# Designing a minibinder against an RNase H type-1 domain-containing protein

The target is an RNase H type-1 domain-containing protein from Lactobacillales.

Target sequence: MLTIHVDASTKGNPGPSGGGFVLSGETLHIQQAFALNGDLTNHQAEFASLLYTLEYLIAHNLTDKTIMIYTDSKILAQTIEKDYAKNSEYQKYLLEIKEKLQMFLLIFINWIPEAKNKGADHLARQGLSKRLKQV

Starting binder: DLLRQLIRNIIRILRRVFGPNSEIVEAAIDAYKNPDLTPEDIIRIVRILKREAGEGDDEVDRIIDRIIKALDKILD

The two are predicted to dock like this:
């Protein structure tokens, strides 16, 4: 079983954004900080960071495991749980996320308080720093 | 702790698929509430799921098979 904490960081709203995740379990410990493309709202950045994380897991052949993902974004967690986005700006991300989720054995998206997501927040800020250096 | 969180997530799926008063949801809730969660608690869930397999539509059967596979790996 793997646990993954995911977060995003944005300068402005909308603005340049970064993401990060912490993966732990089965003797693995992986930390990633990454730039996100475009100018995103803080909510869009959360969706984009999750999508990047899912793509990372697929690319590294980690889809045959039980996966617990933790986010401090209520909008992200609720949108995935309801399988519905009223706002069109989230619907495109939701469709891509749904496609990726189907590739996993068993994967859950859980909400947690921001105070319990500090590791992923730190990595997301590093990801934002990487984004800001892309001139 | 992590196994208990997994059971909580599985209960949400099972409640949607089988309903809140189903035998499988009751077994999963009993396991979740057991302070000394045992292999027998998980084996009971798997046994009920195996009985339900093939009695639903194809989507329900896929969900059941994925849950059984995940729980079997944990019992290893």
């Amino acid at each position: 079983m793997l646990t993954i904490h995911v977060d995003a960081s944005t300068k402005g709203n909308p603005g340049p954004s970064g993401g990060g995740f912490v993966l732990s379990g089965e003797t693995l410990h992986i930390q990633q900080a990454f730039a996100l493309n475009g100018d995103l709202t803080n909510h869009q950045a959360e969706f984009a960071s999750l999508l990047y994380t899912l793509e990372y897991l697929i690319a590294h052949n980690l889809t045959d495991k039980t996966i617990m993902i933790y986010t401090d974004s209520k909008i992200l967690a609720q949108t995935i749980e309801k399988d519905y986005a009223k706002n069109s700006e989230y619907q495109k991300y939701l469709l891509e996320i749904k496609e990726k989720l189907q590739m996993f054995l068993l994967i859950f998206i859980n909400w947690i308080p921001e105070a319990k997501n500090k590791g992923a927040d730190h990595l997301a800020r590093q990801g934002l720093s990487k984004r800001l250096k892309q001139v | 702790d992590l196994l208990r969180q997994l059971i909580r997530n599985i209960i949400r799926i099972l409640r949607r698929v089988f309903g809140p008063n189903s035998e499988i949801v009751e077994a999963a809730i009993d396991a979740y509430k057991n302070p000394d969660l045992t292999p027998e608690d998980i084996i009971r869930i798997v046994r009920i799921l195996k009985r339900e397999a093939g009695e639903g539509d194809d989507e329900v059967d896929r969900i059941i098979d994925r849950i059984i596979k995940a729980l079997d790996k944990i019992l290893d």

All structures and changes in binding described here are computational predictions, not laboratory measurements.

1. L2F/L6A/N9R/I67L underperforms the starting design in silico by a wide margin. Originally, in the binder's first helix, L2 rests on target M1 and T3, L6 on target M1, T66 and F108, and N9 lies against target F108 while hydrogen-bonding to N110. Binder I67, in helix 4, only grazes target L106. The variant cannot be placed reliably, so no single replacement can be blamed, and the start remains the working design.

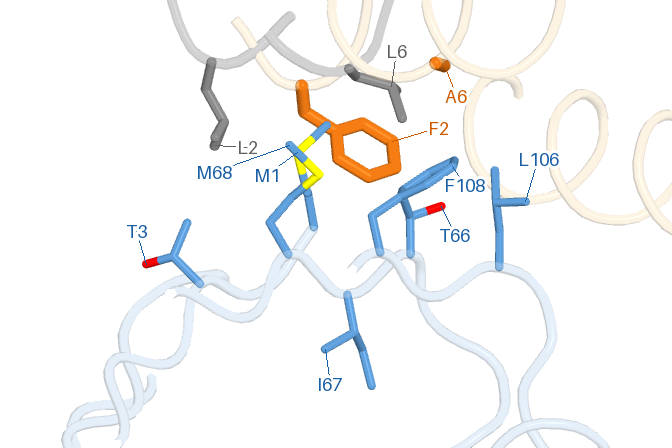
L6A and L2F, overlaid on the earlier pose near target M1, T3, T66 and F108, with old side chains gray, new ones orange and target residues blue. In every panel, a dashed line is a polar contact in that particular model; a bond that most other predictions lack is treated as absent in the text.

2. L6F/R16H greatly underperforms the working design. It puts a ring where leucine meets target M1, T66 and F108, and trades the arginine that forms a salt bridge with target E81 for a shorter, mostly neutral histidine. With no dependable model of the complex, the two effects cannot be separated.

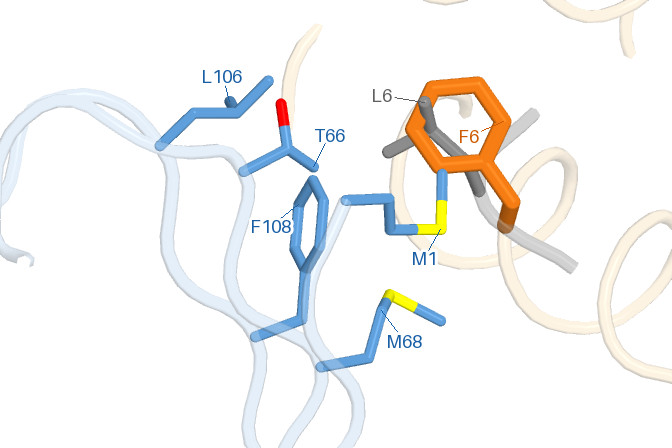
L6F among target M1, T66, M68, L106 and F108.

3. With L6V/N9L, the binder again underperforms badly. Valine has less reach than leucine, and leucine at binder position 9 cannot make asparagine's hydrogen bond to target N110. Either loss could matter, though no convincing binding mode emerges to show it.

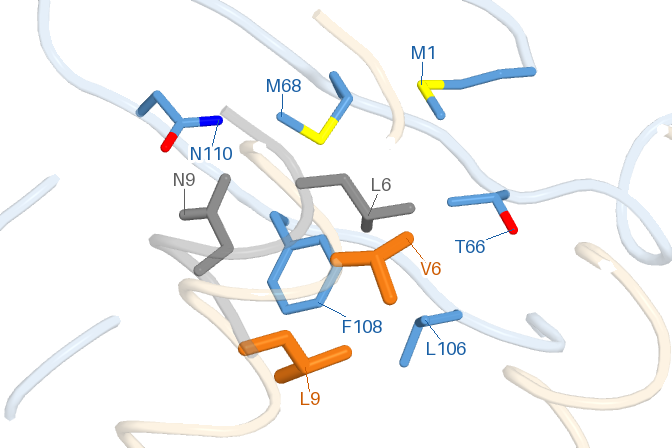
L6V and N9L superposed on the earlier pose, beside target M1, T66, F108 and N110.

4. L6Y/R66K also underperforms by a long way. Tyrosine brings a hydroxyl to a largely nonpolar patch, where burial may be costly, while lysine keeps the charge of an arginine that only brushes target Q102, F104 and L105. The variant's placement is too uncertain to test that idea.

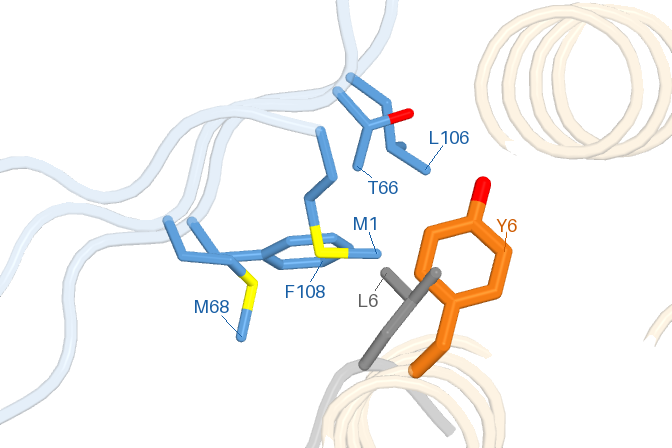
L6Y set on the earlier pose, with target M1, T66, M68 and F108.

5. The combination L6Y/I10A/R66F/K69Y strongly underperforms in silico. Besides repeating the tyrosine, it trims binder I10 at the edge of target F108 and swaps two positive residues of helix 4 for rings, including the K69 that leans on target L105. No trustworthy pose results, so the cause stays open.

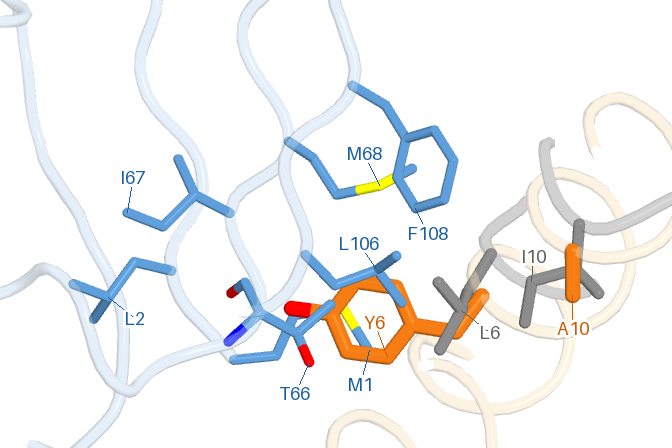
L6Y and I10A overlaid on the earlier pose, near target M1, M68, L106 and F108.

6. N9F/R66L underperforms severely. As in trial 3, a hydrophobic side chain at binder position 9 gives up the ability to hydrogen-bond with target N110. That is a plausible shared cause, but both variants carry a second replacement and neither docks convincingly.

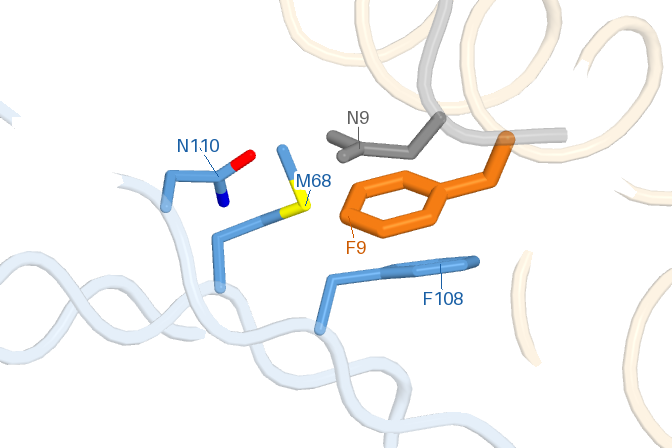
N9F on the earlier pose, next to target M68, F108 and N110.

7. Carrying I10W/I13F, the binder far underperforms the working design. Both isoleucines face target F108, I13 closely and I10 only marginally. Two large rings may crowd that spot, although the prediction gives no reliable arrangement to inspect.

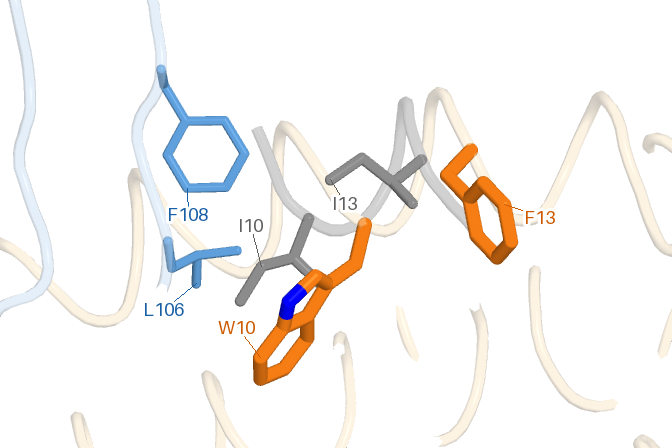
I13F and I10W superposed on the earlier pose, by target L106 and F108.

8. Q5D/L6F outperforms the working design in silico and takes its place. Binder D5 keeps the hydrogen bond to target Y70 and now also lies against it, while F6 retains leucine's contacts and reaches target M68 and L106. Binder L2, R8 and I10 gain contacts with target M68, N110 and F108, respectively, whereas binder K69, A70 and K73 lose theirs. Helix 1 seems better seated, but L6F was also in trial 2, so its value apparently depends on the accompanying replacement.

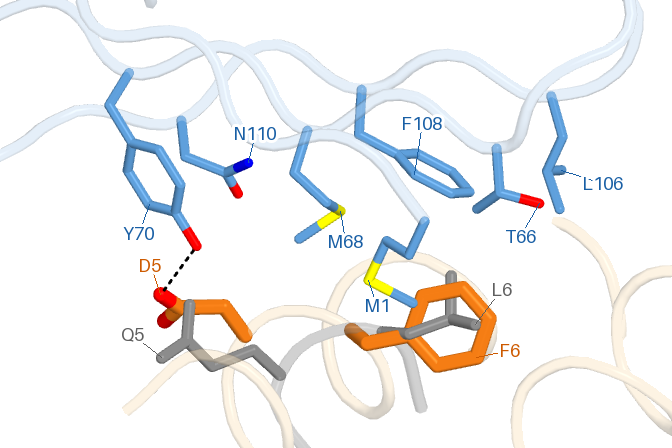
L6F and Q5D with target M68, Y70, L106 and F108.

9. I10A/I63L heavily underperforms the new working design. Binder I10 sits against target F108 and binder I63 against target L105, and neither replacement keeps a stable contact. Binder R66 also lets go of target D64 and L106. New contacts from binder R12 and I74 evidently do not compensate, which suggests that at least one isoleucine helps hold the interface together.

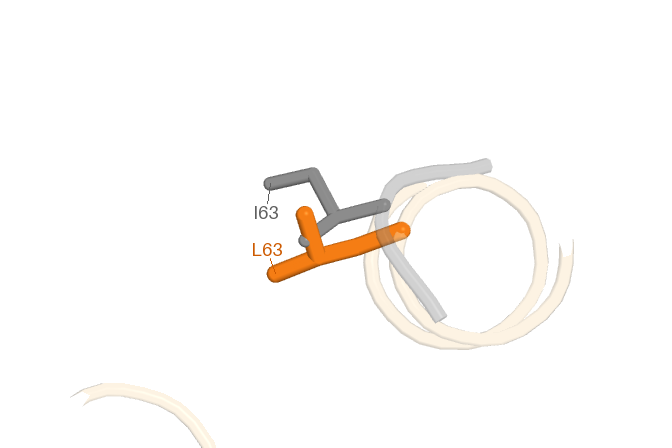
I63L, with the old binder overlaid on the new pose and no target residue near enough to draw.

10. R66Q/A70T outperforms the working design, and both replacements are carried forward. Glutamine stays against target L105 and L106 but exchanges arginine's hydrogen bond to the D64 backbone for one to target T66. Where alanine hardly reached target M1, threonine contacts M1 and T66 and hydrogen-bonds to the latter. Neutral polar groups seem well suited to this target threonine, though neither replacement is tested alone.

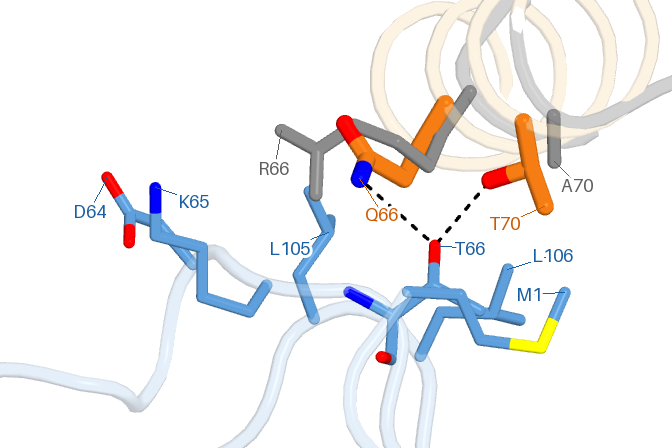
R66Q and A70T beside target M1, D64, T66, L105 and L106.

11. The pair A27E/K73E underperforms. Binder position 27, in helix 2, has no lasting target contact either way. Binder E73 gains a hydrogen bond to the backbone of target M1 but puts a negative charge near target E26, which lysine only skimmed. Binder L2 also loses target T3, M68 and Y70, so repulsion, poorer packing or an indirect effect of A27E could be responsible.

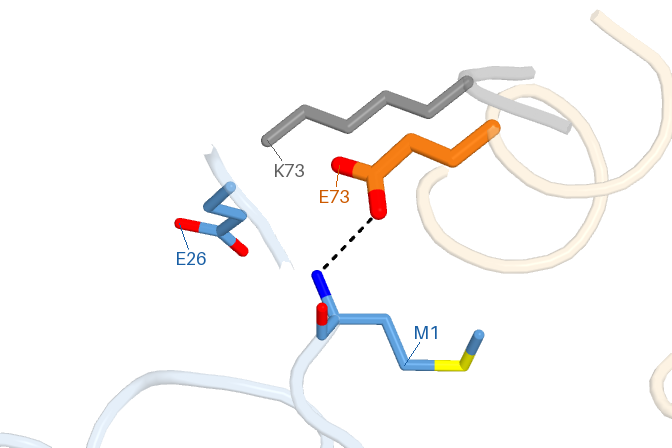
K73E near target M1 and E26.

12. N9E/Q66E likewise underperforms in silico. Binder E66 keeps glutamine's contacts and adds target K65 and a hydrogen bond to the target T66 backbone. Binder E9 still touches target F108 but no longer bonds to N110. That loss is the likelier explanation, in keeping with trials 3 and 6, although bringing two more carboxylates into the interface may also cost something.

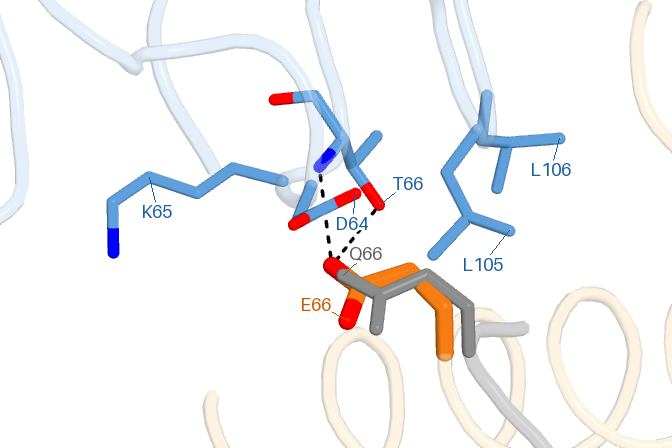
Q66E with target K65, T66, L105 and L106.

13. R12K/E23G performs on a par with the working design, which stays as it is. Lysine loses arginine's salt bridge to target E81, and binder position 23 makes no persistent contact before or after. The salt bridge therefore looks dispensable.

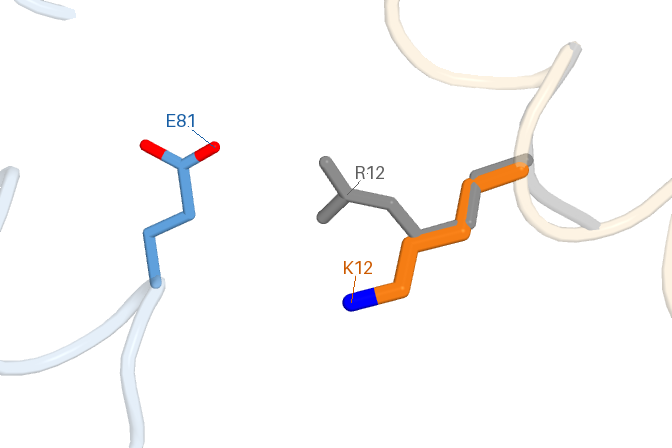
R12K and target E81.

14. R12K/E59R/K73E/I74F outperforms the working design and replaces it. Binder R59 hydrogen-bonds to the backbone of target Q102 and F104, where glutamate had no stable contact, and F74 settles against target M1, which isoleucine scarcely met. Binder I63 gains contact with target L105, while binder F6 releases M1. K12 and E73 behave as in trials 13 and 11, so the new contacts at positions 59 and 74 are plausible contributors, but neither is isolated.

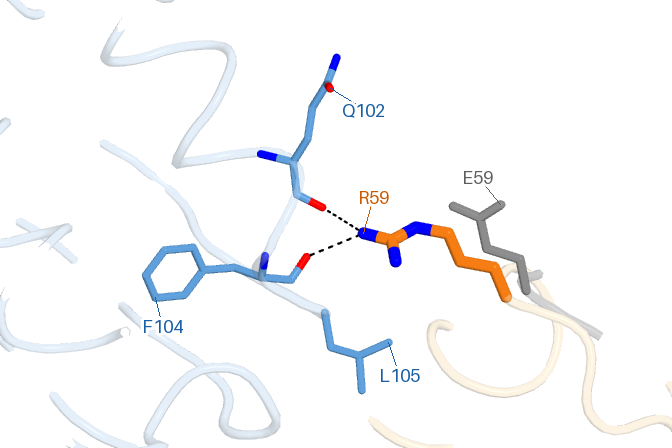
E59R beside target Q102, F104 and L105.

15. With F6L/I13M/I67L/E73K, the binder underperforms. Leucine at position 6 touches only target M1, whereas the ring spanned T66, M68, L106 and F108. Binder residue 13 shifts from target F108 to L106, and residue 67 stays on L106. Binder K73 loses the bond to target M1, and binder L2 slips off target M68 and Y70. Thinner packing along helix 1 is a reasonable, unproven explanation.

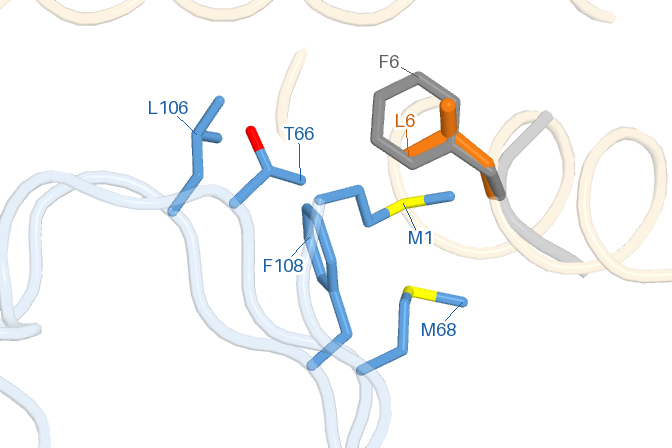
F6L among target M1, T66, M68, L106 and F108.

16. R59V/Q66L roughly matches the working design and is not kept. Valine gives up the backbone bonds to target Q102 and F104. Leucine loses the bond to target T66 but retains L105 and L106 and adds K65. Either these hydrogen bonds contribute little, or extra nonpolar contact offsets their loss.

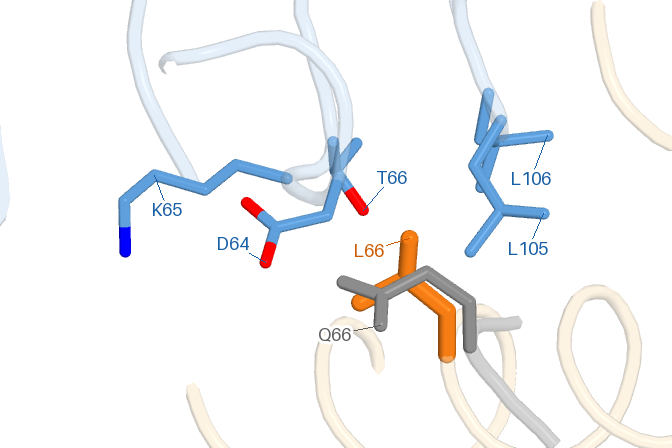
Q66L near target K65, T66, L105 and L106.

17. D5S/R59Y/T70V/F74L underperforms by a large margin in silico. Binder S5 loses aspartate's hold on target Y70, and binder V70, lacking a hydroxyl, touches target T66 without bonding to it and leaves M1. Binder Y59 trades backbone bonds for contact with target L105, while L74 stays on target M1. Binder L2 and I67 lose packing too. Since trial 16 tolerates losing R59, positions 5 and 70 are the stronger suspects.

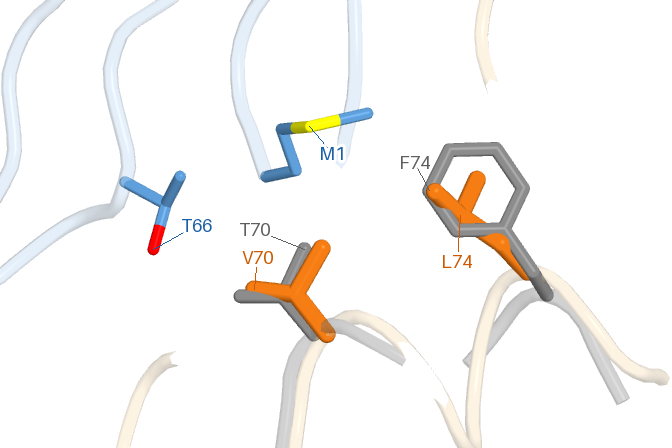
T70V and F74L with target M1 and T66.

The best design comes from trial 14. It carries Q5D/L6F/R12K/E59R/R66Q/A70T/K73E/I74F and far outperforms the start in silico.

Final binder: DLLRDFIRNIIKILRRVFGPNSEIVEAAIDAYKNPDLTPEDIIRIVRILKREAGEGDDRVDRIIDQIIKTLDEFLD

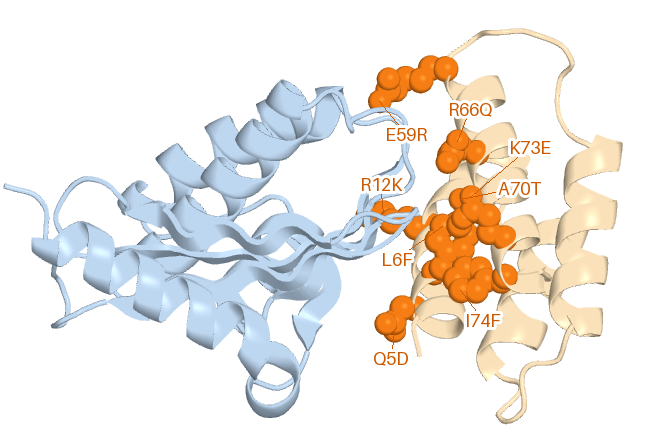
The final complex, with the target pale blue, the binder pale orange and side chains that differ from the start as orange spheres.

The predictions favor a binder that covers the target's nonpolar patch of M1, M68, L105, L106 and F108 with helices 1 and 4. On helix 1, that means leucine at 2, phenylalanine at 6 together with aspartate at 5 for target Y70, isoleucines at 10 and 13 against target F108, and R8 and N9 bonding to target N110. On helix 4, they favor isoleucines at 63 and 67, a neutral residue such as glutamine or leucine at 66, threonine at 70 for target T66, and phenylalanine at 74 over target M1. Binder positions 12 and 59 appear more forgiving.

They disfavor, always in combination with other replacements, an aliphatic residue or tyrosine at binder position 6, alanine at 10, bulky rings at 10 and 13, and side chains that abandon the hydrogen bonds to target Y70 or N110.